Client: The target is ribosome maturation factor RimP from Calditrichota, possibly just one domain of it. Which site are we looking at?

Consultant: A surface made of strands, nearby loops and part of a helix. All structures and binding changes here come from computer predictions, not laboratory measurements.

Client: The target sequence is: MSLREKIVPLVEKACKRQGVILVDVEVKGDLKRPVYMVYADTEDGITLDQCVQLSRELQDEIDINEEFPVQYRIDVSSPGLDRPLVKDFQFRKNIGRNLKVKYKADELTETVSGKLVRFDDNELELADKKKRMIINRQDIIEAKIKLQW

The variants begin from this 70-residue minibinder: GIARVETEYGDLVVVLTVDEDDRILAYTAQDEDENELEVSIDAGANAVQVFDPDGELDEVEVPIDQILAQ

This is the structural model for those sequences.
Amino acid sequence: MSLREKIVPLVEKACKRQGVILVDVEVKGDLKRPVYMVYADTEDGITLDQCVQLSRELQDEIDINEEFPVQYRIDVSSPGLDRPLVKDFQFRKNIGRNLKVKYKADELTETVSGKLVRFDDNELELADKKKRMIINRQDIIEAKIKLQW
Amino acid sequence: GIARVETEYGDLVVVLTVDEDDRILAYTAQDEDENELEVSIDAGANAVQVFDPDGELDEVEVPIDQILAQ
């Protein structure tokens, strides 16, 4: 089992106890000094204190478990603007925001941008000026907040 | 807040935006050429970690209180 596969159950349990939603876990660095990248959030937005509390709980769980390296770091934060939206609450938090959506259209990959106006289990609807566009969620490859500078 | 951080590898601009309840609204980092850098929050160290995706920087640690003081 990879370090990621070993730590995900611990992270999921900690997130449930802290009342936060786990978005993703990545493991970076070398195997002797890994960095566990924990992305978590809440409907109202995860706080810095929630990130600290989650980090401390995970440290306690890792420190008592011989399956993990002795040296490590845990980073806990909300997903950055550059990371894909995956979970329903992430789409819900971002209704009204401009998204960039990559999706499969027949045998091709297409990319469109627009304001997220609605979504449900099956569909995501974007608005761009005068046009509305509906994309089947099963066809979505990647949805991100459109960054504007 | 915004922090402009001088490093051995150039100047960085790190942004961490929170609301009045310290809810994280956004965090980003850019190098002096405005290339977006990968960032994470190291809550245990009370810092933002900035990563160079192309491998010349290892990690740059920026204290959160420095960013929020701006």
């Amino acid at each position: 089992m990879s370090l990621r596969e070993k730590i995900v159950p611990l992270v999921e349990k900690a997130c449930k106890r802290q009342g936060v939603i786990l978005v993703d876990v990545e493991v970076k660095g070398d195997l002797k000094r890994p960095v566990y990248m924990v992305y978590a959030d809440t409907e109202d937005g995860i706080t810095l204190d929630q990130c600290v509390q989650l980090s401390r709980e995970l440290q306690d769980e890792i420190d008592i478990n011989e399956e993990f390296p002795v040296q490590y770091r845990i980073d806990v934060s909300s997903p950055g603007l550059d990371r894909p939206l995956v979970k329903d609450f992430q789409f819900r938090k971002n209704i009204g925001r401009n998204l960039k959506v990559k999706y499969k259209a027949d045998e091709l990959t297409e990319t469109v941008s627009g304001k997220l106006v609605r979504f449900d289990d099956n569909e995501l609807e974007l608005a761009d000026k005068k046009k509305r566009m509906i994309i089947n969620r099963q066809d979505i490859i990647e949805a991100k907040i459109k960054l504007q500078w | 807040g915004i922090a402009r951080v001088e490093t051995e590898y150039g100047d960085l601009v790190v942004v961490l935006t929170v609301d009045e309840d310290d809810r994280i609204l956004a965090y980003t980092a850019q190098d002096e050429d405005e290339n977006e850098l990968e960032v994470s929050i190291d809550a245990g160290a009370n810092a933002v970690q900035v990563f160079d995706p192309d491998g010349e920087l290892d990690e740059v640690e920026v204290p959160i209180d420095q960013i929020l003081a701006q």

Is its D42E variant a stronger binder?

Consultant: No, it's predicted to be weaker than the baseline, meaning the best design so far, here the start. The mutation lengthens an acidic side chain on binder strand 4. Neither design docks reliably, so contacts can't explain the loss.

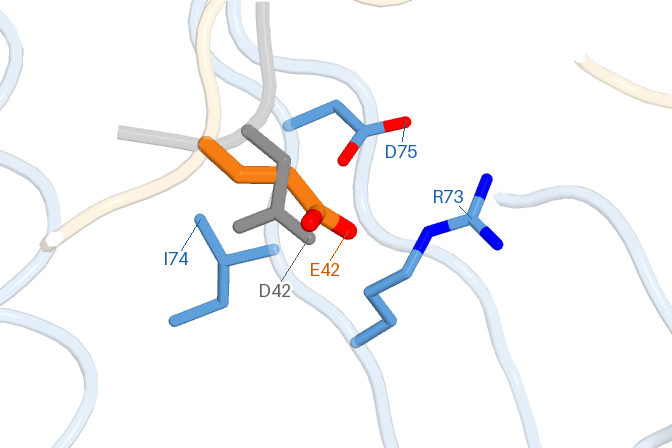
D42E near target R73, I74 and D75, with the old side chain gray, the new one orange and target residues blue. Each close-up shows one of several predicted models, with close polar atoms joined by dashes; the text counts only contacts that most of the models share.

Client: Does I24L make the association less stable?

Consultant: Yes, the modelled association is less stable. Leucine keeps this binder loop position hydrophobic but shifts the side chain's branch point. The binding arrangement remains uncertain, leaving the cause unknown.

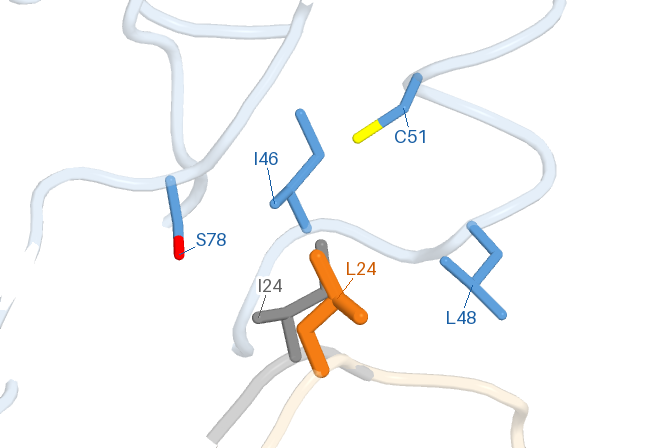
I24L beside target I46, L48, C51 and S78.

Client: Is D42L likely to make the binder stickier?

Consultant: No, it's predicted to be less sticky. Swapping the strand 4 acid for a hydrophobic side chain still gives no dependable placement to interpret. The start remains the baseline.

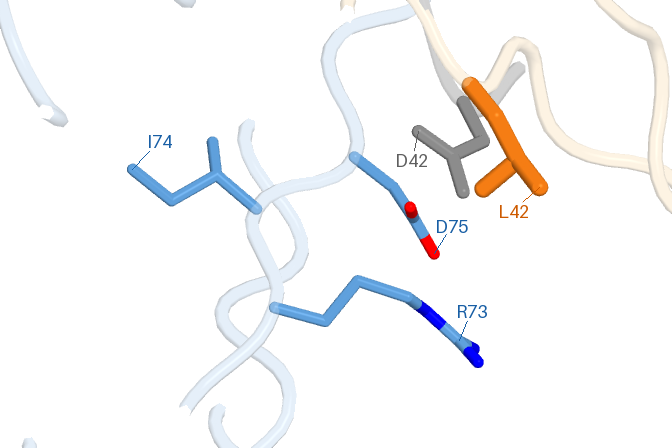
D42L with target R73, I74 and D75.

Client: How would T17E change engagement with the target?

Consultant: It greatly strengthens predicted engagement and becomes the baseline. With glutamate replacing threonine on strand 2, the binder now docks in a well-defined way. Yet its E17 makes no consistent contact with the target, so the benefit may be indirect.

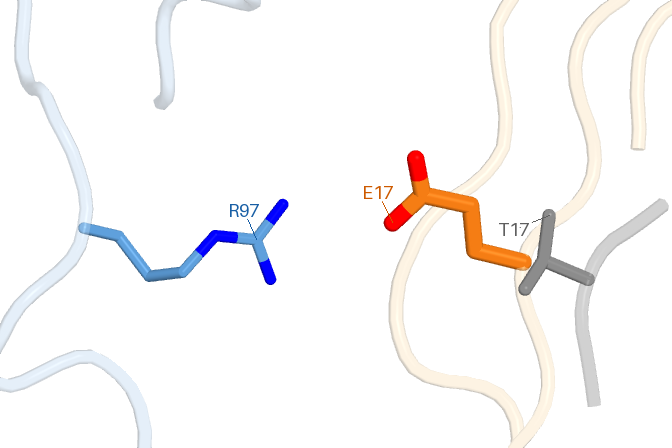
T17E shown with target R97.

Client: Is the D42N variant predicted to be the better binder?

Consultant: Yes, predicted better, so it joins T17E in the baseline. Binder D42 forms a salt bridge with target R73 but lies near the target's acidic D75. Neutral asparagine gives up the bridge and still rests against R73, plausibly gaining by relieving repulsion. Leucine also removes the charge and fares worse, though before T17E, so a small polar side chain or the background may matter too.

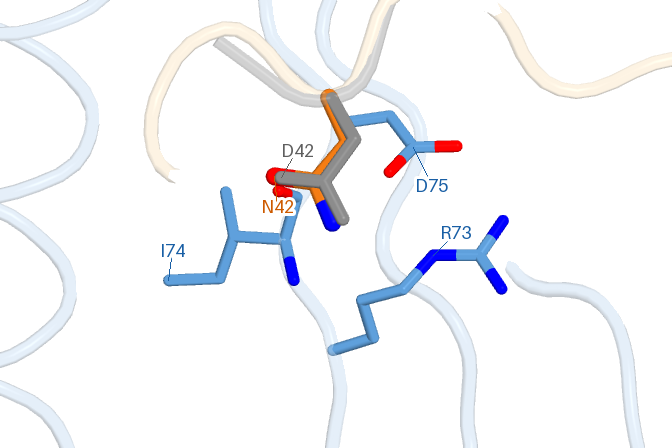
D42N alongside target R73, I74 and D75.

Client: Does binding rise after I41V?

Consultant: No, computed binding falls. Both residues, on binder strand 4, pair backbones with target V76 and lean on target S77. Elsewhere, binder E36 loses its packing with target D82, as does binder N42 with target R73. Isoleucine's extra carbon may help seat the strand.

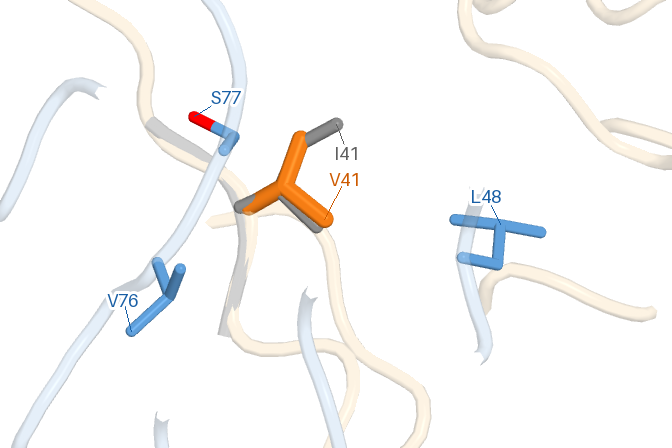
I41V among target L48, V76 and S77.

Client: Is the Y27L variant a stronger binder?

Consultant: No, it's expected to bind about as well, and isn't kept. Y27, on binder strand 3, lies along target S77 through G80 and hydrogen-bonds to S77 and the backbones of S78, G80 and L81. Leucine holds none of these. Other contacts rearrange, and new ones may compensate, including binder V18 against target L48 and a hydrogen bond from binder E38 to target Y39.

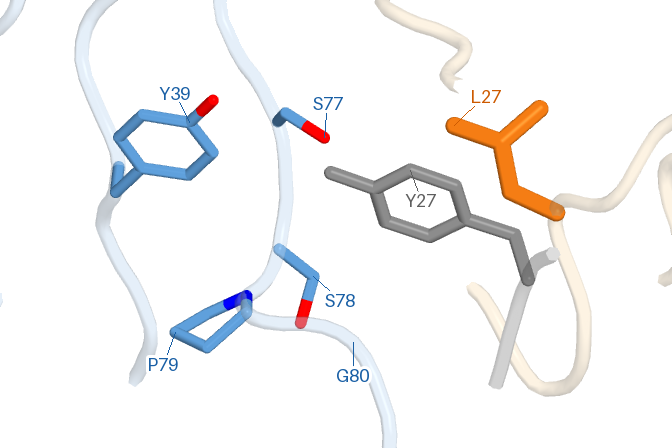
Y27L with target Y39 and S77 through G80.

Client: On the present baseline, does I24L make the association less stable?

Consultant: Yes, far less stable in the prediction. Binder I24 pairs its backbone with target I46 and nestles against target L48 and S77. Leucine keeps the I46 and S77 contacts and adds a backbone hydrogen bond to target S78, but leaves L48. Binder D22, N42 and A43 lose packing too, suggesting that shape matters here as well as hydrophobicity.

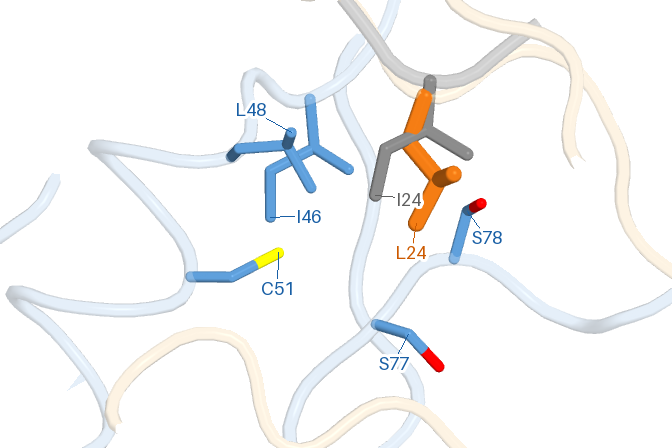
I24L amid target I46, L48, C51, S77 and S78.

Client: Is E59F likely to make the binder stickier?

Consultant: No, predicted stickiness is about unchanged, and the baseline stays. Binder loop residue E59 forms a salt bridge with target R73, whereas phenylalanine finds no lasting partner. The binder's neighboring D58 takes up the bridge, which may cover the loss.

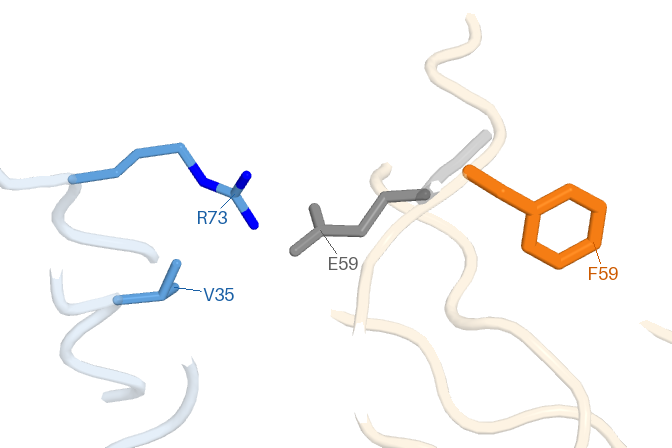
E59F near target V35 and R73.

Client: How would Q49S change engagement?

Consultant: It weakens modelled engagement. Q49, on binder strand 5, rests against target R73, while the shorter serine only grazes R73 and D75. Binder F51 also comes away from target K28, so the cost may extend beyond the mutated position.

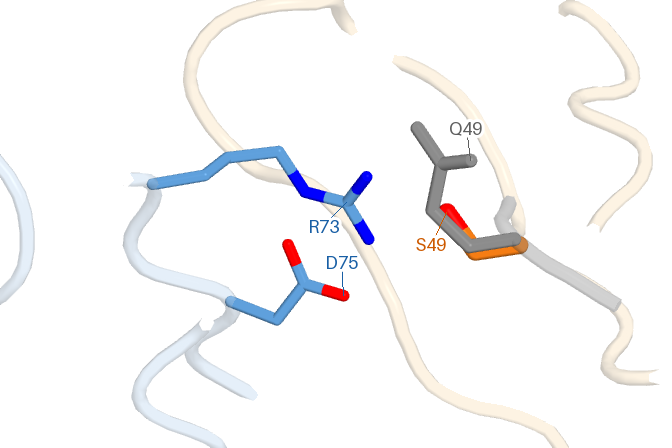
Q49S beside target R73 and D75.

Client: Is the E38Q variant predicted to be the better binder?

Consultant: No, predicted comparable, so it isn't carried forward. Binder loop residue E38 makes a salt bridge with target K28 but sits near the like charge of target E26. Glutamine hydrogen-bonds to both. Those bonds and the relieved repulsion seem to offset the lost bridge.

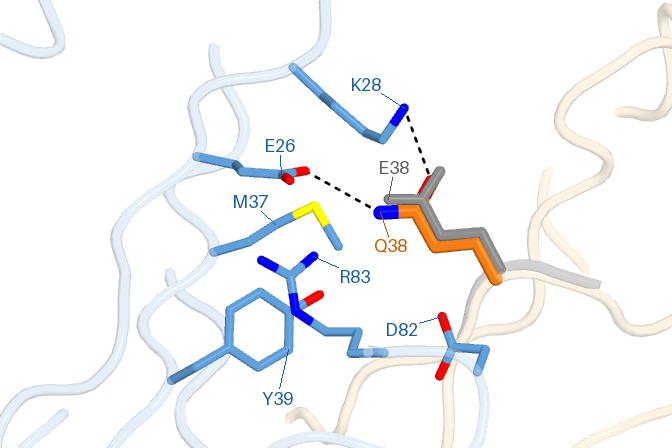
E38Q with target E26, K28, M37, Y39, D82 and R83.

Client: Does binding rise after Q49V?

Consultant: Yes, predicted binding rises, and Q49V joins T17E and D42N in the baseline. Like serine, valine only brushes target R73 and D75, so glutamine's packing is evidently dispensable. Binder V39 gains a backbone hydrogen bond to target Y39 and binder S40 settles against that tyrosine, although binder Y27 loses its bond to target G80. Valine's branched shape suits strands and may steady the sheet in a way serine doesn't.

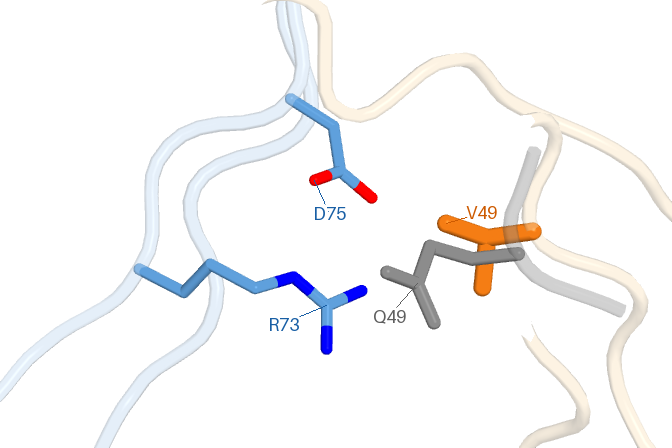
Q49V beside target R73 and D75.

Client: With V49 in place, is the Y27L variant a stronger binder?

Consultant: No, it's predicted to be far weaker. Leucine again gives up tyrosine's contacts along target S77 through L81. In this trial, binder L25 also loses its backbone hydrogen bond to target R97, and binder A26 parts from target L81. That wider loosening may explain why a mutation tolerated in one background is costly in another.

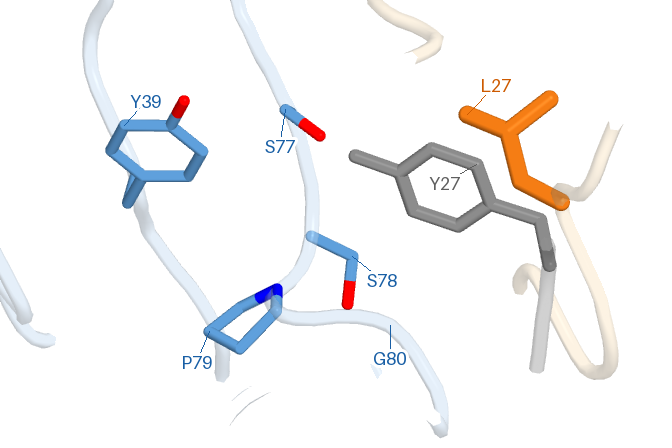
Y27L near target Y39, S77, S78, P79 and G80.

Client: Does E38D make the association less stable?

Consultant: Yes, computed stability drops sharply. Aspartate keeps the charge but is one carbon shorter, and scarcely reaches target K28, so the salt bridge goes. The binder also loses its hold on target W149 and hydrogen bonds to target R97 and L81. Since glutamine is tolerated on the previous baseline, reach appears more important than charge.

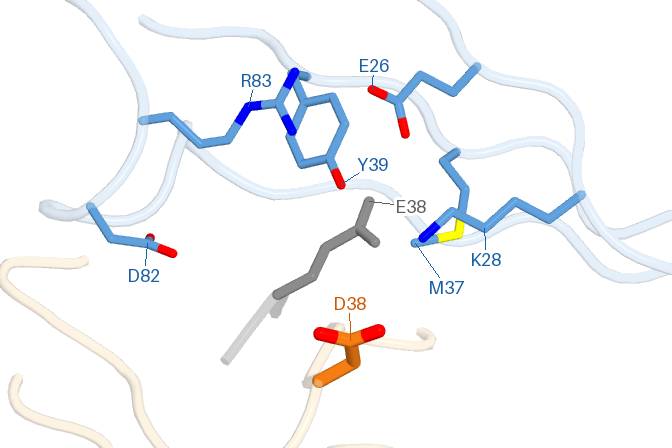
E38D with target E26, K28, M37, Y39, D82 and R83.

Client: Is A43D likely to make the binder stickier?

Consultant: No, it's expected to be much less sticky. A43, in a binder loop, tucks against C51 and V52 on the target's helix. Aspartate instead hydrogen-bonds to target S55. Despite further new hydrogen bonds from binder Y27 and N42, contacts with target Y39 and K28 are lost. A larger, charged group probably fits that nonpolar patch poorly.

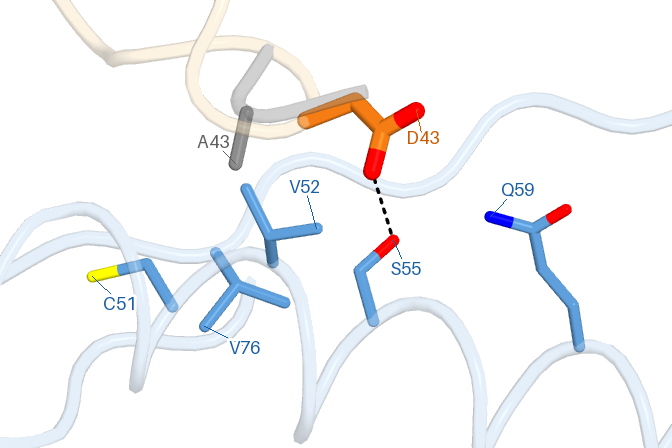
A43D among target C51, V52, S55, Q59 and V76.

Client: How would Q30Y change engagement?

Consultant: It leaves predicted engagement about the same, and the baseline holds. Q30, on binder strand 3, has no persistent target partner, while tyrosine lies against target W149. An added aromatic contact need not improve the interface overall.

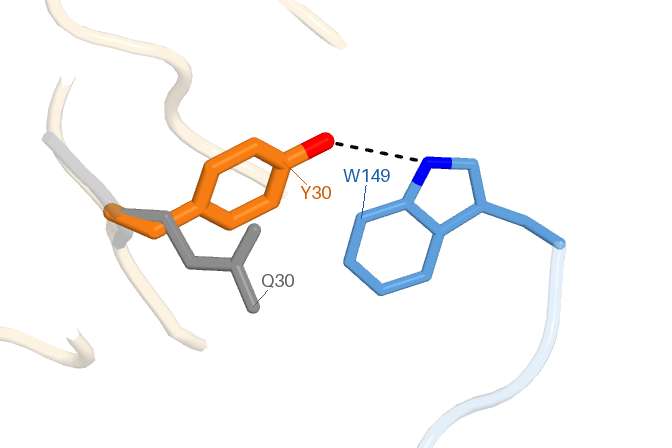
Q30Y next to target W149.

Client: Is the V18F variant predicted to be the better binder?

Consultant: No, predicted worse. Either side chain on binder strand 2 only skims target L48. With phenylalanine, however, binder D22 loses its backbone pairing and packing with L48, and binder R23 leaves target T47. The bulky ring may displace that binder loop.

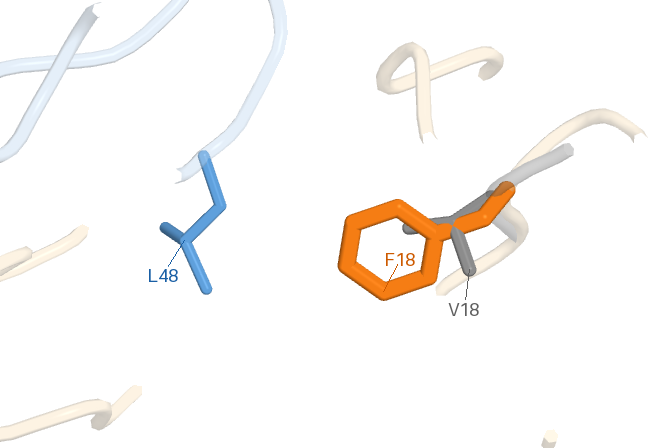
V18F near target L48.

Client: Does binding rise after A26S?

Consultant: No, modelled binding falls steeply. Alanine and serine on binder strand 3 both sit against target L81, so the direct contact doesn't explain it. Losses elsewhere include binder E36's salt bridge with target K144 and binder V15's packing with target W149. A hydroxyl beside the target's leucine may be unfavorable enough to shift the binder.

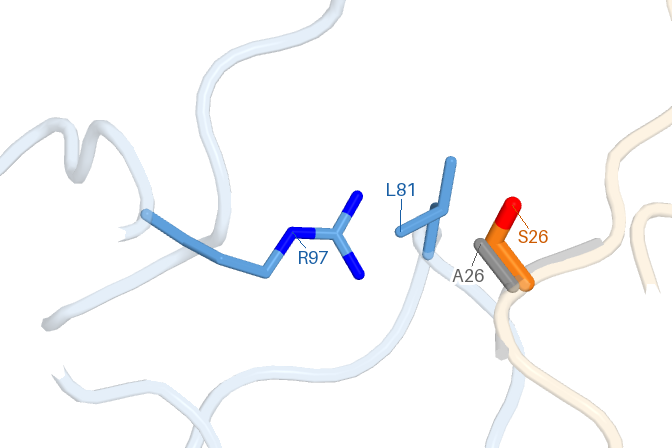
A26S with target L81 and R97.

Client: Is the V39E variant a stronger binder?

Consultant: No, it's predicted to be much weaker. V39, on binder strand 4, hydrogen-bonds through its backbone to target Y39. With glutamate, the binder can no longer be placed reliably. A charge may disrupt this strand's fit, but there are no dependable contacts to confirm that.

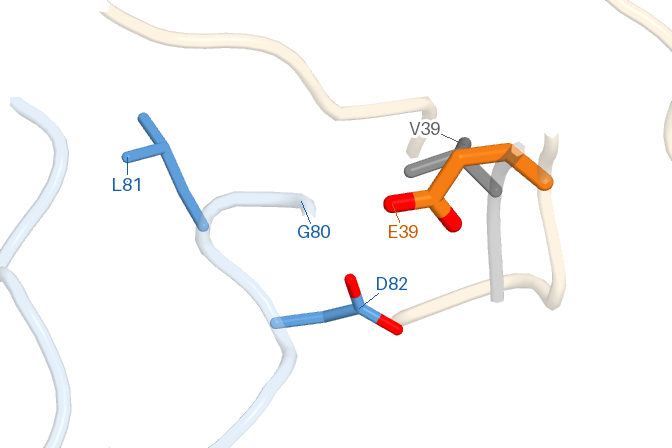
V39E shown with target G80, L81 and D82.

Client: Which design ranks best overall?

Consultant: The one carrying T17E, D42N and Q49V, which has a confidently modelled interface and is predicted to bind far better than the start.

Its sequence is: GIARVETEYGDLVVVLEVDEDDRILAYTAQDEDENELEVSINAGANAVVVFDPDGELDEVEVPIDQILAQ

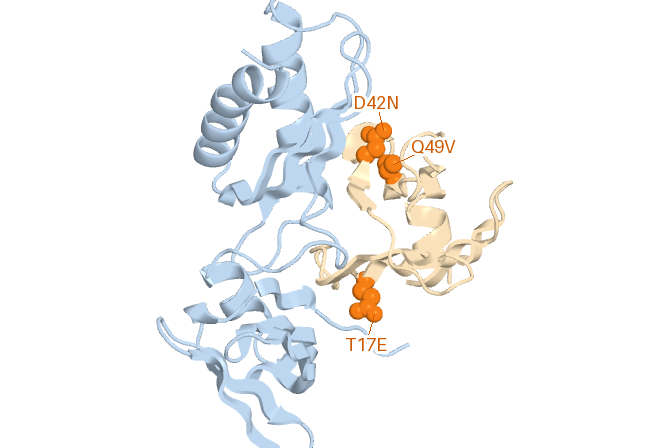
The whole final complex, with the target pale blue, the binder pale orange and side chains that differ from the start as orange spheres.

Client: What does this target want from a binder?

Consultant: The predictions favor backbone pairing supported by closely fitted side chains. Binder D22, I24, Y27 and I41 pair with target L48, I46, L81 and V76, respectively. Isoleucine is preferred at binder positions 24 and 41, tyrosine at 27 along target S77 through G80, and valine at 39. Small, nonpolar alanines suit position 26, against target L81, and position 43, against target C51 and V52.

Where the target presents mixed charges, the predictions favor asparagine at binder position 42, near target R73 and D75, and the reach of glutamate or glutamine at 38, near target E26 and K28. They also favor glutamate at 17 and valine at 49, despite little or no direct contact.

They argue against acids at binder positions 39 and 43, serine at 26 or 49, a bulky ring at 18, shorter side chains at 38 or 41, and leucine at 24 or, once V49 is present, at 27. Even a one-carbon change can cost predicted contacts well beyond the mutated residue.